Fitting a nanobody to a PilZ domain

How can a binder cover a surface where oily side chains sit among charged ones? Burying nonpolar groups frees them from water, but burying a charge or a backbone amide is costly unless it finds a new partner. A site of strands and loops on a PilZ domain-containing protein from Pseudomonadota poses this problem for a nanobody.

Target sequence: MKDTHRIEPREQVTLSLQLIGGGSGVIRDISASGLYFETDSEQQVGSLIDFEIELDTPGGPMKFKAQGQIVRIEPQGGRAGVGVKLLASRLVPVE

Starting nanobody: DVQLQASGGGSVQAGGSLRLSCVASQNIDRFLFMGWYRQVPGSQRERVALIVGDDTYLAGSVEGRFTISRDNAKNSIYLQMNNLKPEDSAVYYCRALSSYSYWGQGTQVTVSS

Co-folded model of the target and the binder:
């Protein structure tokens, strides 16, 4: 009988999003090709956004500079849920 | 869920080469990044190499000697380690990150002079 308890440890992380030019949000889902975040800031489908993604994680904190296109906006109880097609992301260089 | 299986470690003499593999149980385009970390006893894990989209990032201590790559069809990333030095001896861990951070079990690399 195969031992189903061999699944490797996972850690839940909080991914914050800071829009260039102001505004912020919390990322709820992310992949190499896209992300979904919630924000109080007004957004518009079709817009290109530049943003930073931050996480504090084992191995030290990390920050990514990213660009995406908004492809979907939906109401989330007075906030906006925003779907983004991720166009580029890079790790911020360490001095 | 996501499972990462790292393999390819072993013992080699200084100047030798090893190739590490990490196979994910899901398509790896689901992750913001994947990469390799290493740890010697008594120290914190240190980042060795990351792959973020089409870009790669290497620690200064391994630049020019190590290469990270991915093969989406095989749900895998690789670390090619050339010109190995005794200070590269460590347990190497594969990592993948999206909404969760996932770690593999680790594979031991031992480099003797």

Residues are numbered sequentially along each chain, without an antibody numbering scheme. All structures and binding effects here are computed, and only experiments could confirm them.

At the start, the binder's Leu32 and Phe33 in CDR1, with Leu50 and Val52 in CDR2, cover a nonpolar patch formed by the target's Ile30, Met62, Phe64 and Leu91. CDR3 runs along the target's Arg10, Glu11 and Gln12. Each trial alters the current lead, initially this design, and is judged against it.

What does the CDR1 replacement F33M do? It is computed to be strongly unfavorable. Phe33 packs against the target's Met62 and Phe64, whereas methionine keeps no steady contact. The binder's Tyr57 also shifts from the target's Leu91 to Met62. In these surroundings, a flexible chain probably cannot hold the packing that the ring supplies.

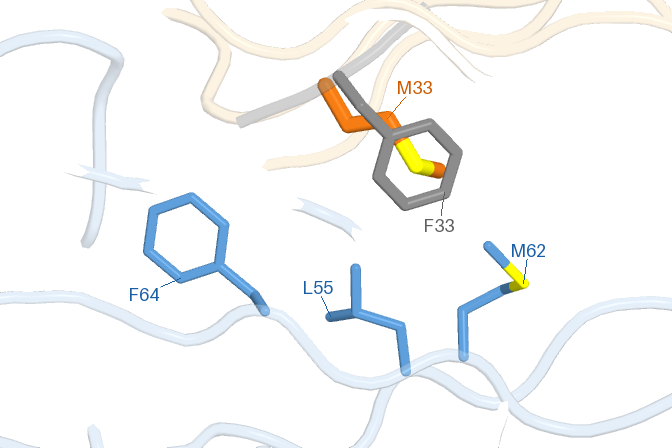
F33M beside the target's Leu55, Met62 and Phe64, with the old side chain gray, the new one orange and target residues blue. Each close-up shows one of several predicted models, with close polar atoms joined by dashes; the text counts only contacts that most of the models share.

How does F31W in CDR1 fare with Y100T in CDR3? The pair is computed to be highly unfavorable. Either ring at position 31 only grazes the target's Ser31 and Ala32. Tyr100, however, lies across the target's Arg10, Glu11 and Gln12, and threonine offers just a hydrogen bond to Gln12. Losing that broad cover is the likelier cause, though neither replacement is tested alone.

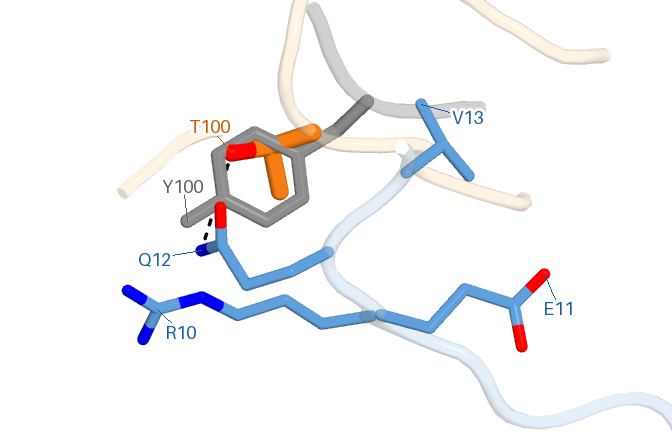
Y100T with the target's Arg10, Glu11, Gln12 and Val13.

What happens when CDR2 takes L50I and D55Y? The computed effect is unfavorable by a wide margin. Tyr55 packs on the target's Arg90 and Leu91 and bonds to the Leu91 backbone, where aspartate made little contact. But Ile50 keeps only Leu91 of leucine's two partners, dropping Met62, and the binder's Phe33 leaves Met62 and Phe64. The disturbed nonpolar packing may outweigh the gain.

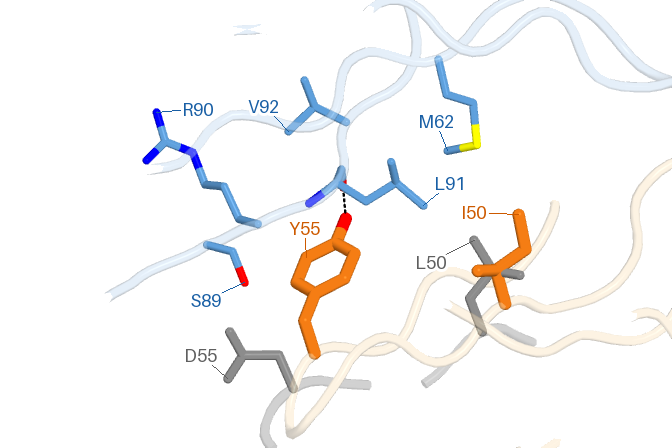
D55Y and L50I with the target's Met62, Ser89, Arg90, Leu91 and Val92.

What about L50S in CDR2 with Y100V in CDR3? This is computed to be very unfavorable, and the binder has no reliable placement from which to read new contacts. Both side chains shrink, plausibly uncovering the target's Met62 and Leu91 in one place and Arg10 through Gln12 in another.

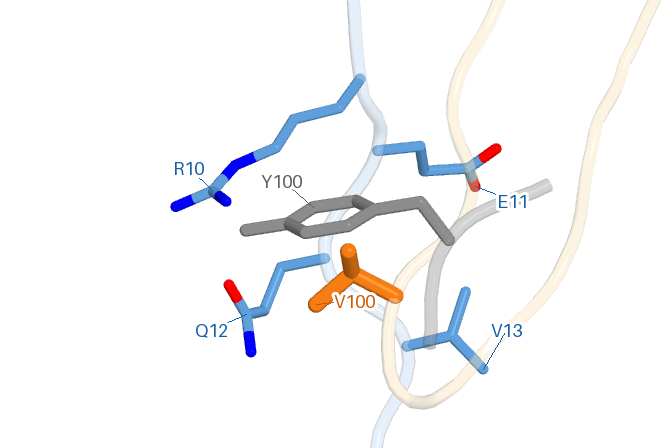
Y100V with the target's Arg10, Glu11, Gln12 and Val13.

Where does F33I in CDR1 with Y57S in CDR2 leave the design? The result is computed to be sharply unfavorable. Ile33 meets the target's Leu55 instead of Met62 and Phe64. Tyr57 packs on the target's Arg90 and Leu91 and bonds to the Leu91 backbone, while serine only brushes Leu91. The binder's Asp55 takes over that backbone bond, but seemingly cannot make up for the lost packing.

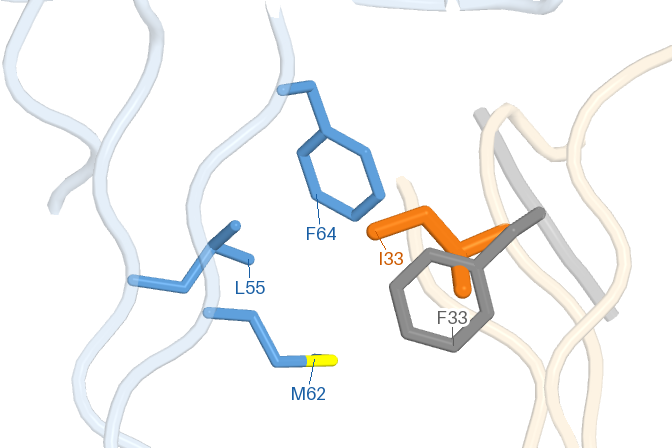
F33I with the target's Leu55, Met62 and Phe64.

What follows from V52L in CDR2 and Y100K in CDR3? They are computed to be strongly unfavorable, leaving the complex uncertain. Val52 rests on the target's Phe64, where leucine may fit differently, and lysine would put a positive charge near the target's Arg10. Neither explanation can be checked against dependable contacts.

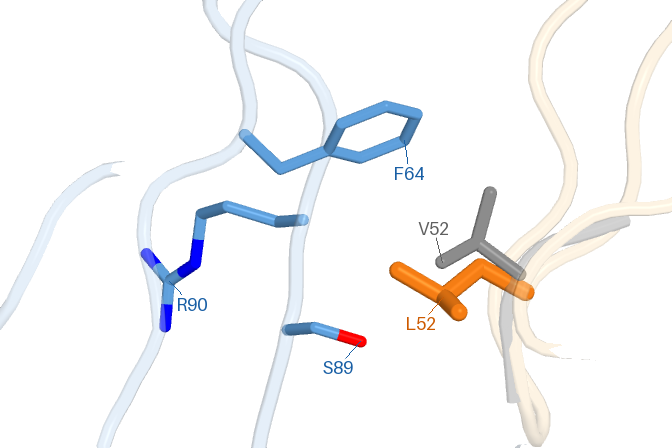
V52L laid onto the earlier design's pose, with the target's Phe64, Ser89 and Arg90.

How do L32Y in CDR1 and Y100N in CDR3 perform? Again the effect is computed to be highly unfavorable, with no trustworthy binding arrangement. Tyrosine would bring a hydroxyl toward the target's Ile30 and Phe64, which Leu32 covers, while asparagine removes the ring at position 100. Either could contribute.

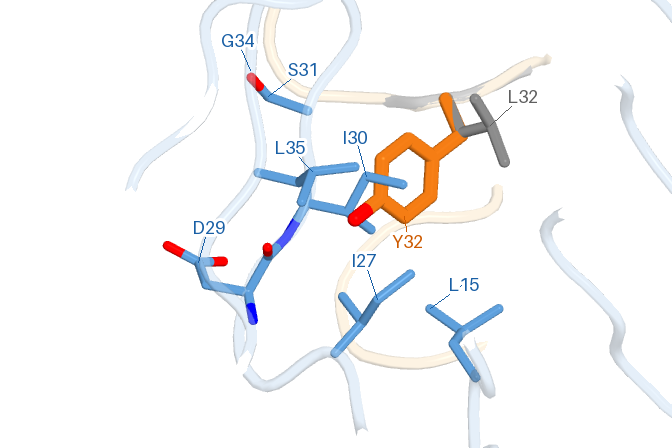
L32Y laid onto the earlier design's pose, with the target's Leu15, Ile27, Asp29, Ile30, Ser31, Gly34 and Leu35.

What comes of V52H in CDR2 with S99T in CDR3? The pair is computed to be favorable and becomes the current lead. Valine packs only on the target's Phe64, while His52 also reaches Ala32 and Leu91 and hydrogen-bonds to Ser89. A ring with polar nitrogens seems suited to this mixed surface. Where serine hardly engages, Thr99 pairs backbone to backbone with the target's Val13 and packs on Asp29, perhaps because threonine favors an extended strand.

The binder's Phe33 meanwhile moves off Met62 and Phe64 to Leu91, and its framework Arg47 gains hydrogen bonds to the target's Thr57 and the Gly60 backbone. The credit cannot be divided between the replacements.

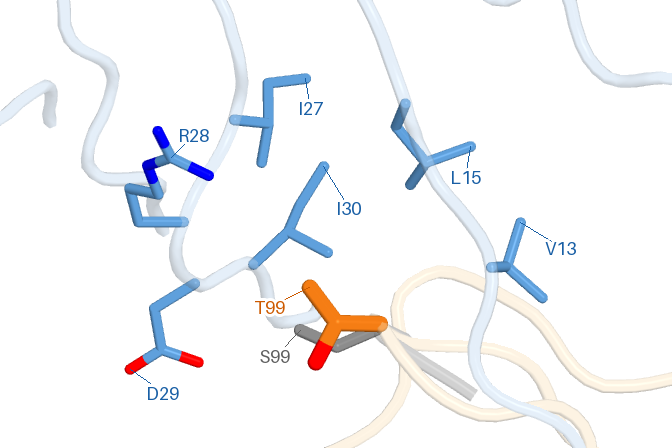
S99T with the target's Val13, Leu15, Ile27, Arg28, Asp29 and Ile30.

How does this lead respond to F33V in CDR1 and G53K in CDR2? Together they are computed to be favorable, and both are carried forward. Val33 only skims the target's Leu55 and Leu91, on which Phe33 packs, while Lys53 reaches the target's Ala32, where glycine had no steady contact. The binder's His52 gains a bond to the Ala32 backbone, and its Leu97 and Tyr37 settle on the target's Leu55 and Thr57, respectively. With Phe33 already displaced from its original partners, its ring may now be dispensable.

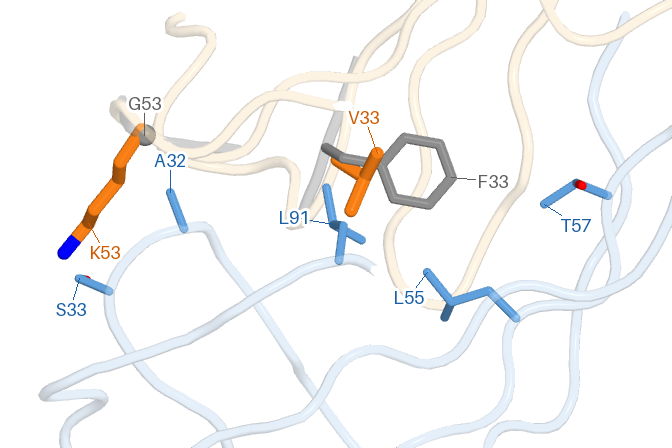
F33V and G53K with the target's Ala32, Ser33, Leu55, Thr57 and Leu91.

What is the effect of Y57I in CDR2 with S98M in CDR3? It is computed to be unfavorable, so the lead stands. Ile57 trades tyrosine's contact with the target's Met62 for Leu91 and Val92, keeping Pro93. Met98 packs on the target's Ser31, whereas serine sits loosely. The binder's Asp29 and Phe31 lose their backbone bonds to the target's Ala32, and its Arg30 forms one instead, a rearrangement that may be costly.

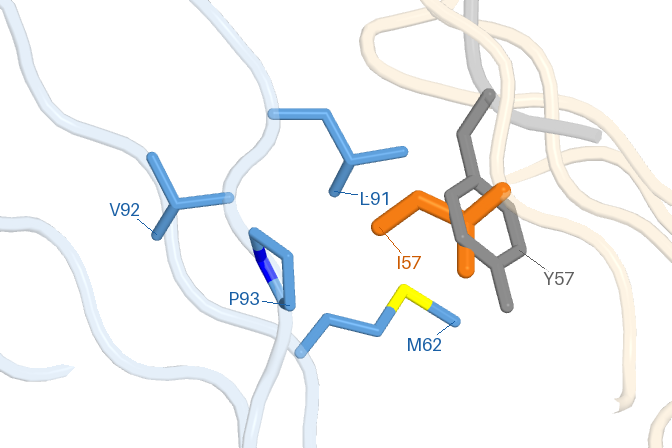
Y57I with the target's Met62, Leu91, Val92 and Pro93.

What if CDR1 takes L32E and CDR3 takes Y100F? The outcome is computed to be very unfavorable, and no convincing complex emerges. Glutamate would put a charge against the target's nonpolar Ile30 and Phe64, in place of Leu32. That is a plausible cause, but the missing hydroxyl at position 100 could matter too.

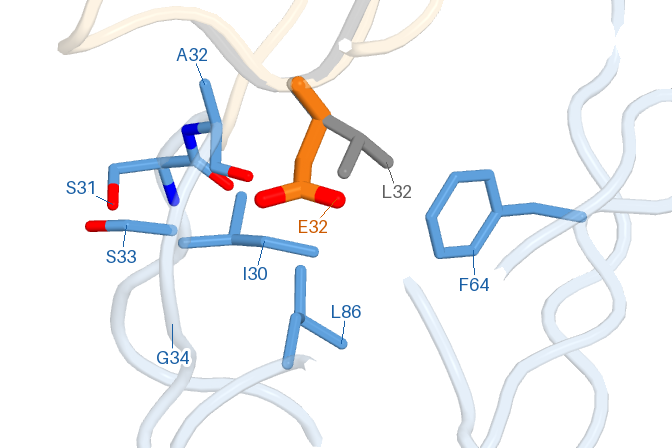
L32E laid onto the earlier design's pose, with the target's Ile30, Ser31, Ala32, Ser33, Gly34, Phe64 and Leu86.

What does D55V in CDR2 do alone? It is computed to be favorable and joins the lead. Asp55 packs on the target's Arg90 and bonds to the Leu91 backbone. Valine gives up that bond but packs on both Ser89 and Arg90, while the binder's Arg95 gains a bond to the target's Asp56 backbone. A compact nonpolar group probably costs less to bury here than a carboxylate, even beside arginine.

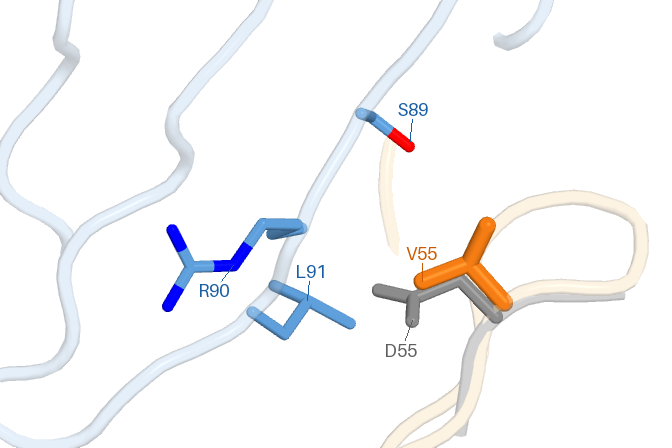
D55V with the target's Ser89, Arg90 and Leu91.

How do R30H and L32V, both in CDR1, compare? They are computed to be about neutral and are not kept. Position 30 stays at the margin, and Val32 retains leucine's contacts with the target's Ile30, Ser31 and Phe64. The binder's Val33 reaches Phe64, perhaps offsetting the loss of its Asp1 salt bridge to the target's Arg10 and its Arg95 bond to Asp56.

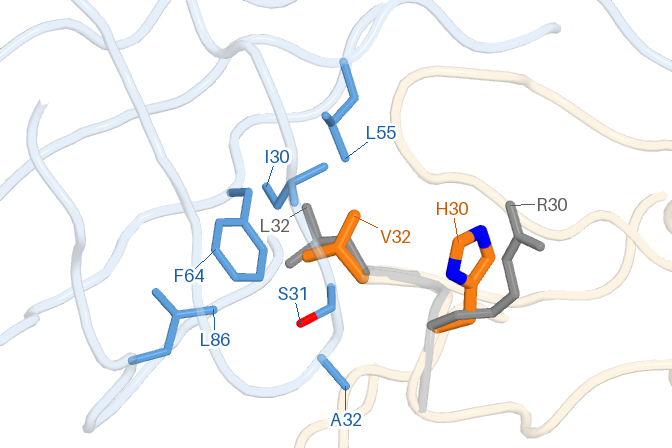
L32V and R30H with the target's Ile30, Ser31, Ala32, Leu55, Phe64 and Leu86.

What results from L58Y in CDR2 and L97Y in CDR3? These replacements are computed to be unfavorable and are set aside. Neither residue at position 58 steadily touches the target. Tyr97 keeps leucine's contact with the target's Leu55 and bonds to the Asp56 backbone, but loses Val13. Since the binder's Arg95 also gains a salt bridge to the target's Glu11, the contacts do not clearly explain the decline.

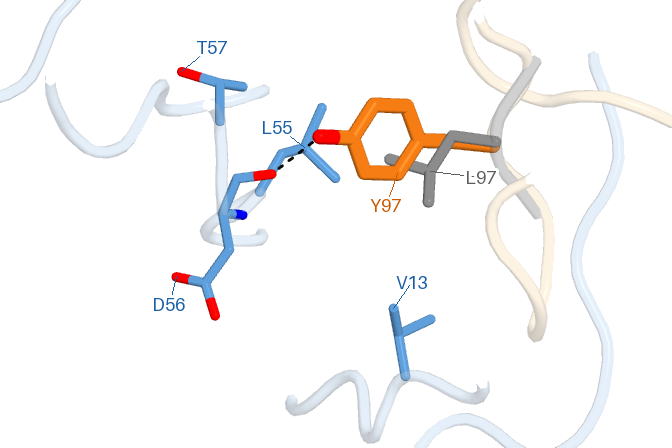
L97Y with the target's Val13, Leu55, Asp56 and Thr57.

What changes with L32W in CDR1 and I51L in CDR2? The computed effect is essentially neutral, and the lead stays. Trp32 adds the target's Leu15, Ile53 and Leu55 to leucine's partners, while position 51 loses a faint touch on the target's Leu91. However, the binder's His52 loses its bonds to the target's Ala32 and Ser89, and the Asp1 salt bridge disappears. Extra packing and lost polar contacts may cancel.

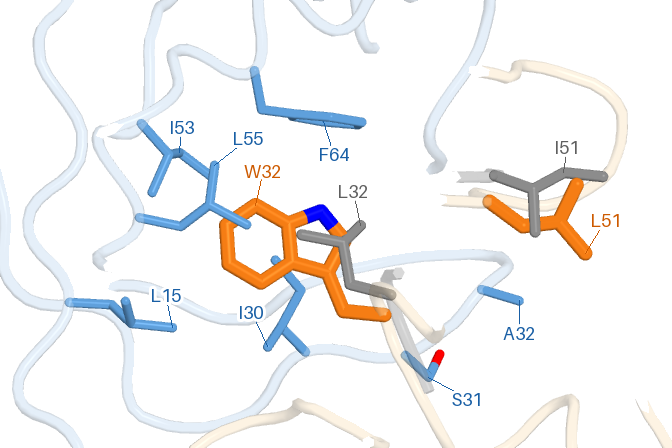
L32W and I51L with the target's Leu15, Ile30, Ser31, Ala32, Ile53, Leu55 and Phe64.

How does S101V in CDR3 affect the design? It is computed to make little difference and is not adopted. Both residues bond backbone to backbone with the target's Glu11, which probably explains the tolerance. The binder's Arg45 and Leu97 lose packing on the target's Pro58 and Val13, respectively, without evident cost.

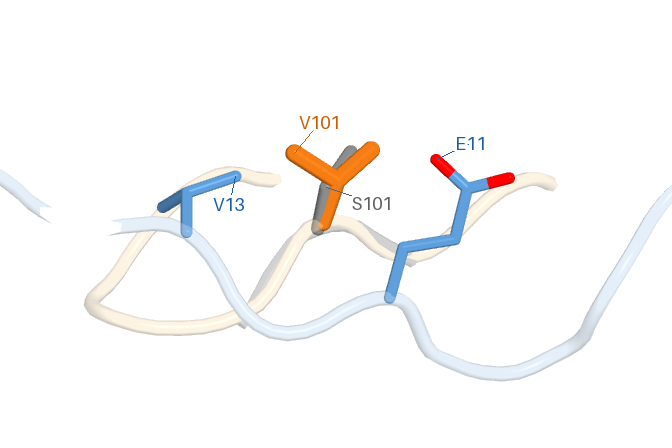
S101V with the target's Glu11 and Val13.

The best design overall carries F33V, V52H, G53K, D55V and S99T. It is computed to be far more favorable than the start, with a confidently modelled interface.

Final nanobody: DVQLQASGGGSVQAGGSLRLSCVASQNIDRFLVMGWYRQVPGSQRERVALIHKDVTYLAGSVEGRFTISRDNAKNSIYLQMNNLKPEDSAVYYCRALSTYSYWGQGTQVTVSS

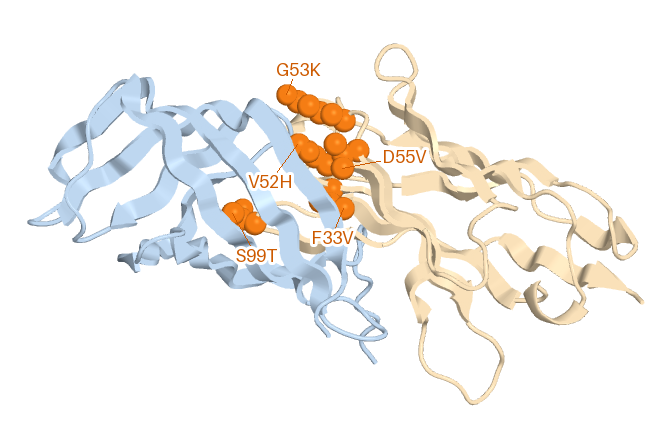
The final complex, with the target pale blue, the binder pale orange and side chains that differ from the start as orange spheres.

What, then, does this target want? The predictions favor backbone pairing, from the binder's Thr99, Ser101 and Trp103 to the target's Val13, Glu11 and Pro9, and from the binder's Asp29 and Phe31 to the target's Ala32. They favor keeping Tyr100 over the target's Arg10 through Gln12: every variant lacking it is computed to be much worse, although each has a second replacement.

On the nonpolar patch, the predictions favor a hydrophobic binder residue at position 32, where size appears flexible, with Leu50 and Tyr57 on the target's Met62 and Leu97 on its Val13 and Leu55. Nearby, they favor the binder's His52 for both packing and hydrogen bonding, Val33 together with Lys53, and a small nonpolar residue at position 55. They argue against placing charge at position 32, thinning the packing at positions 50 and 57, or removing Phe33 from the starting arrangement, where it still covers the target's Met62 and Phe64.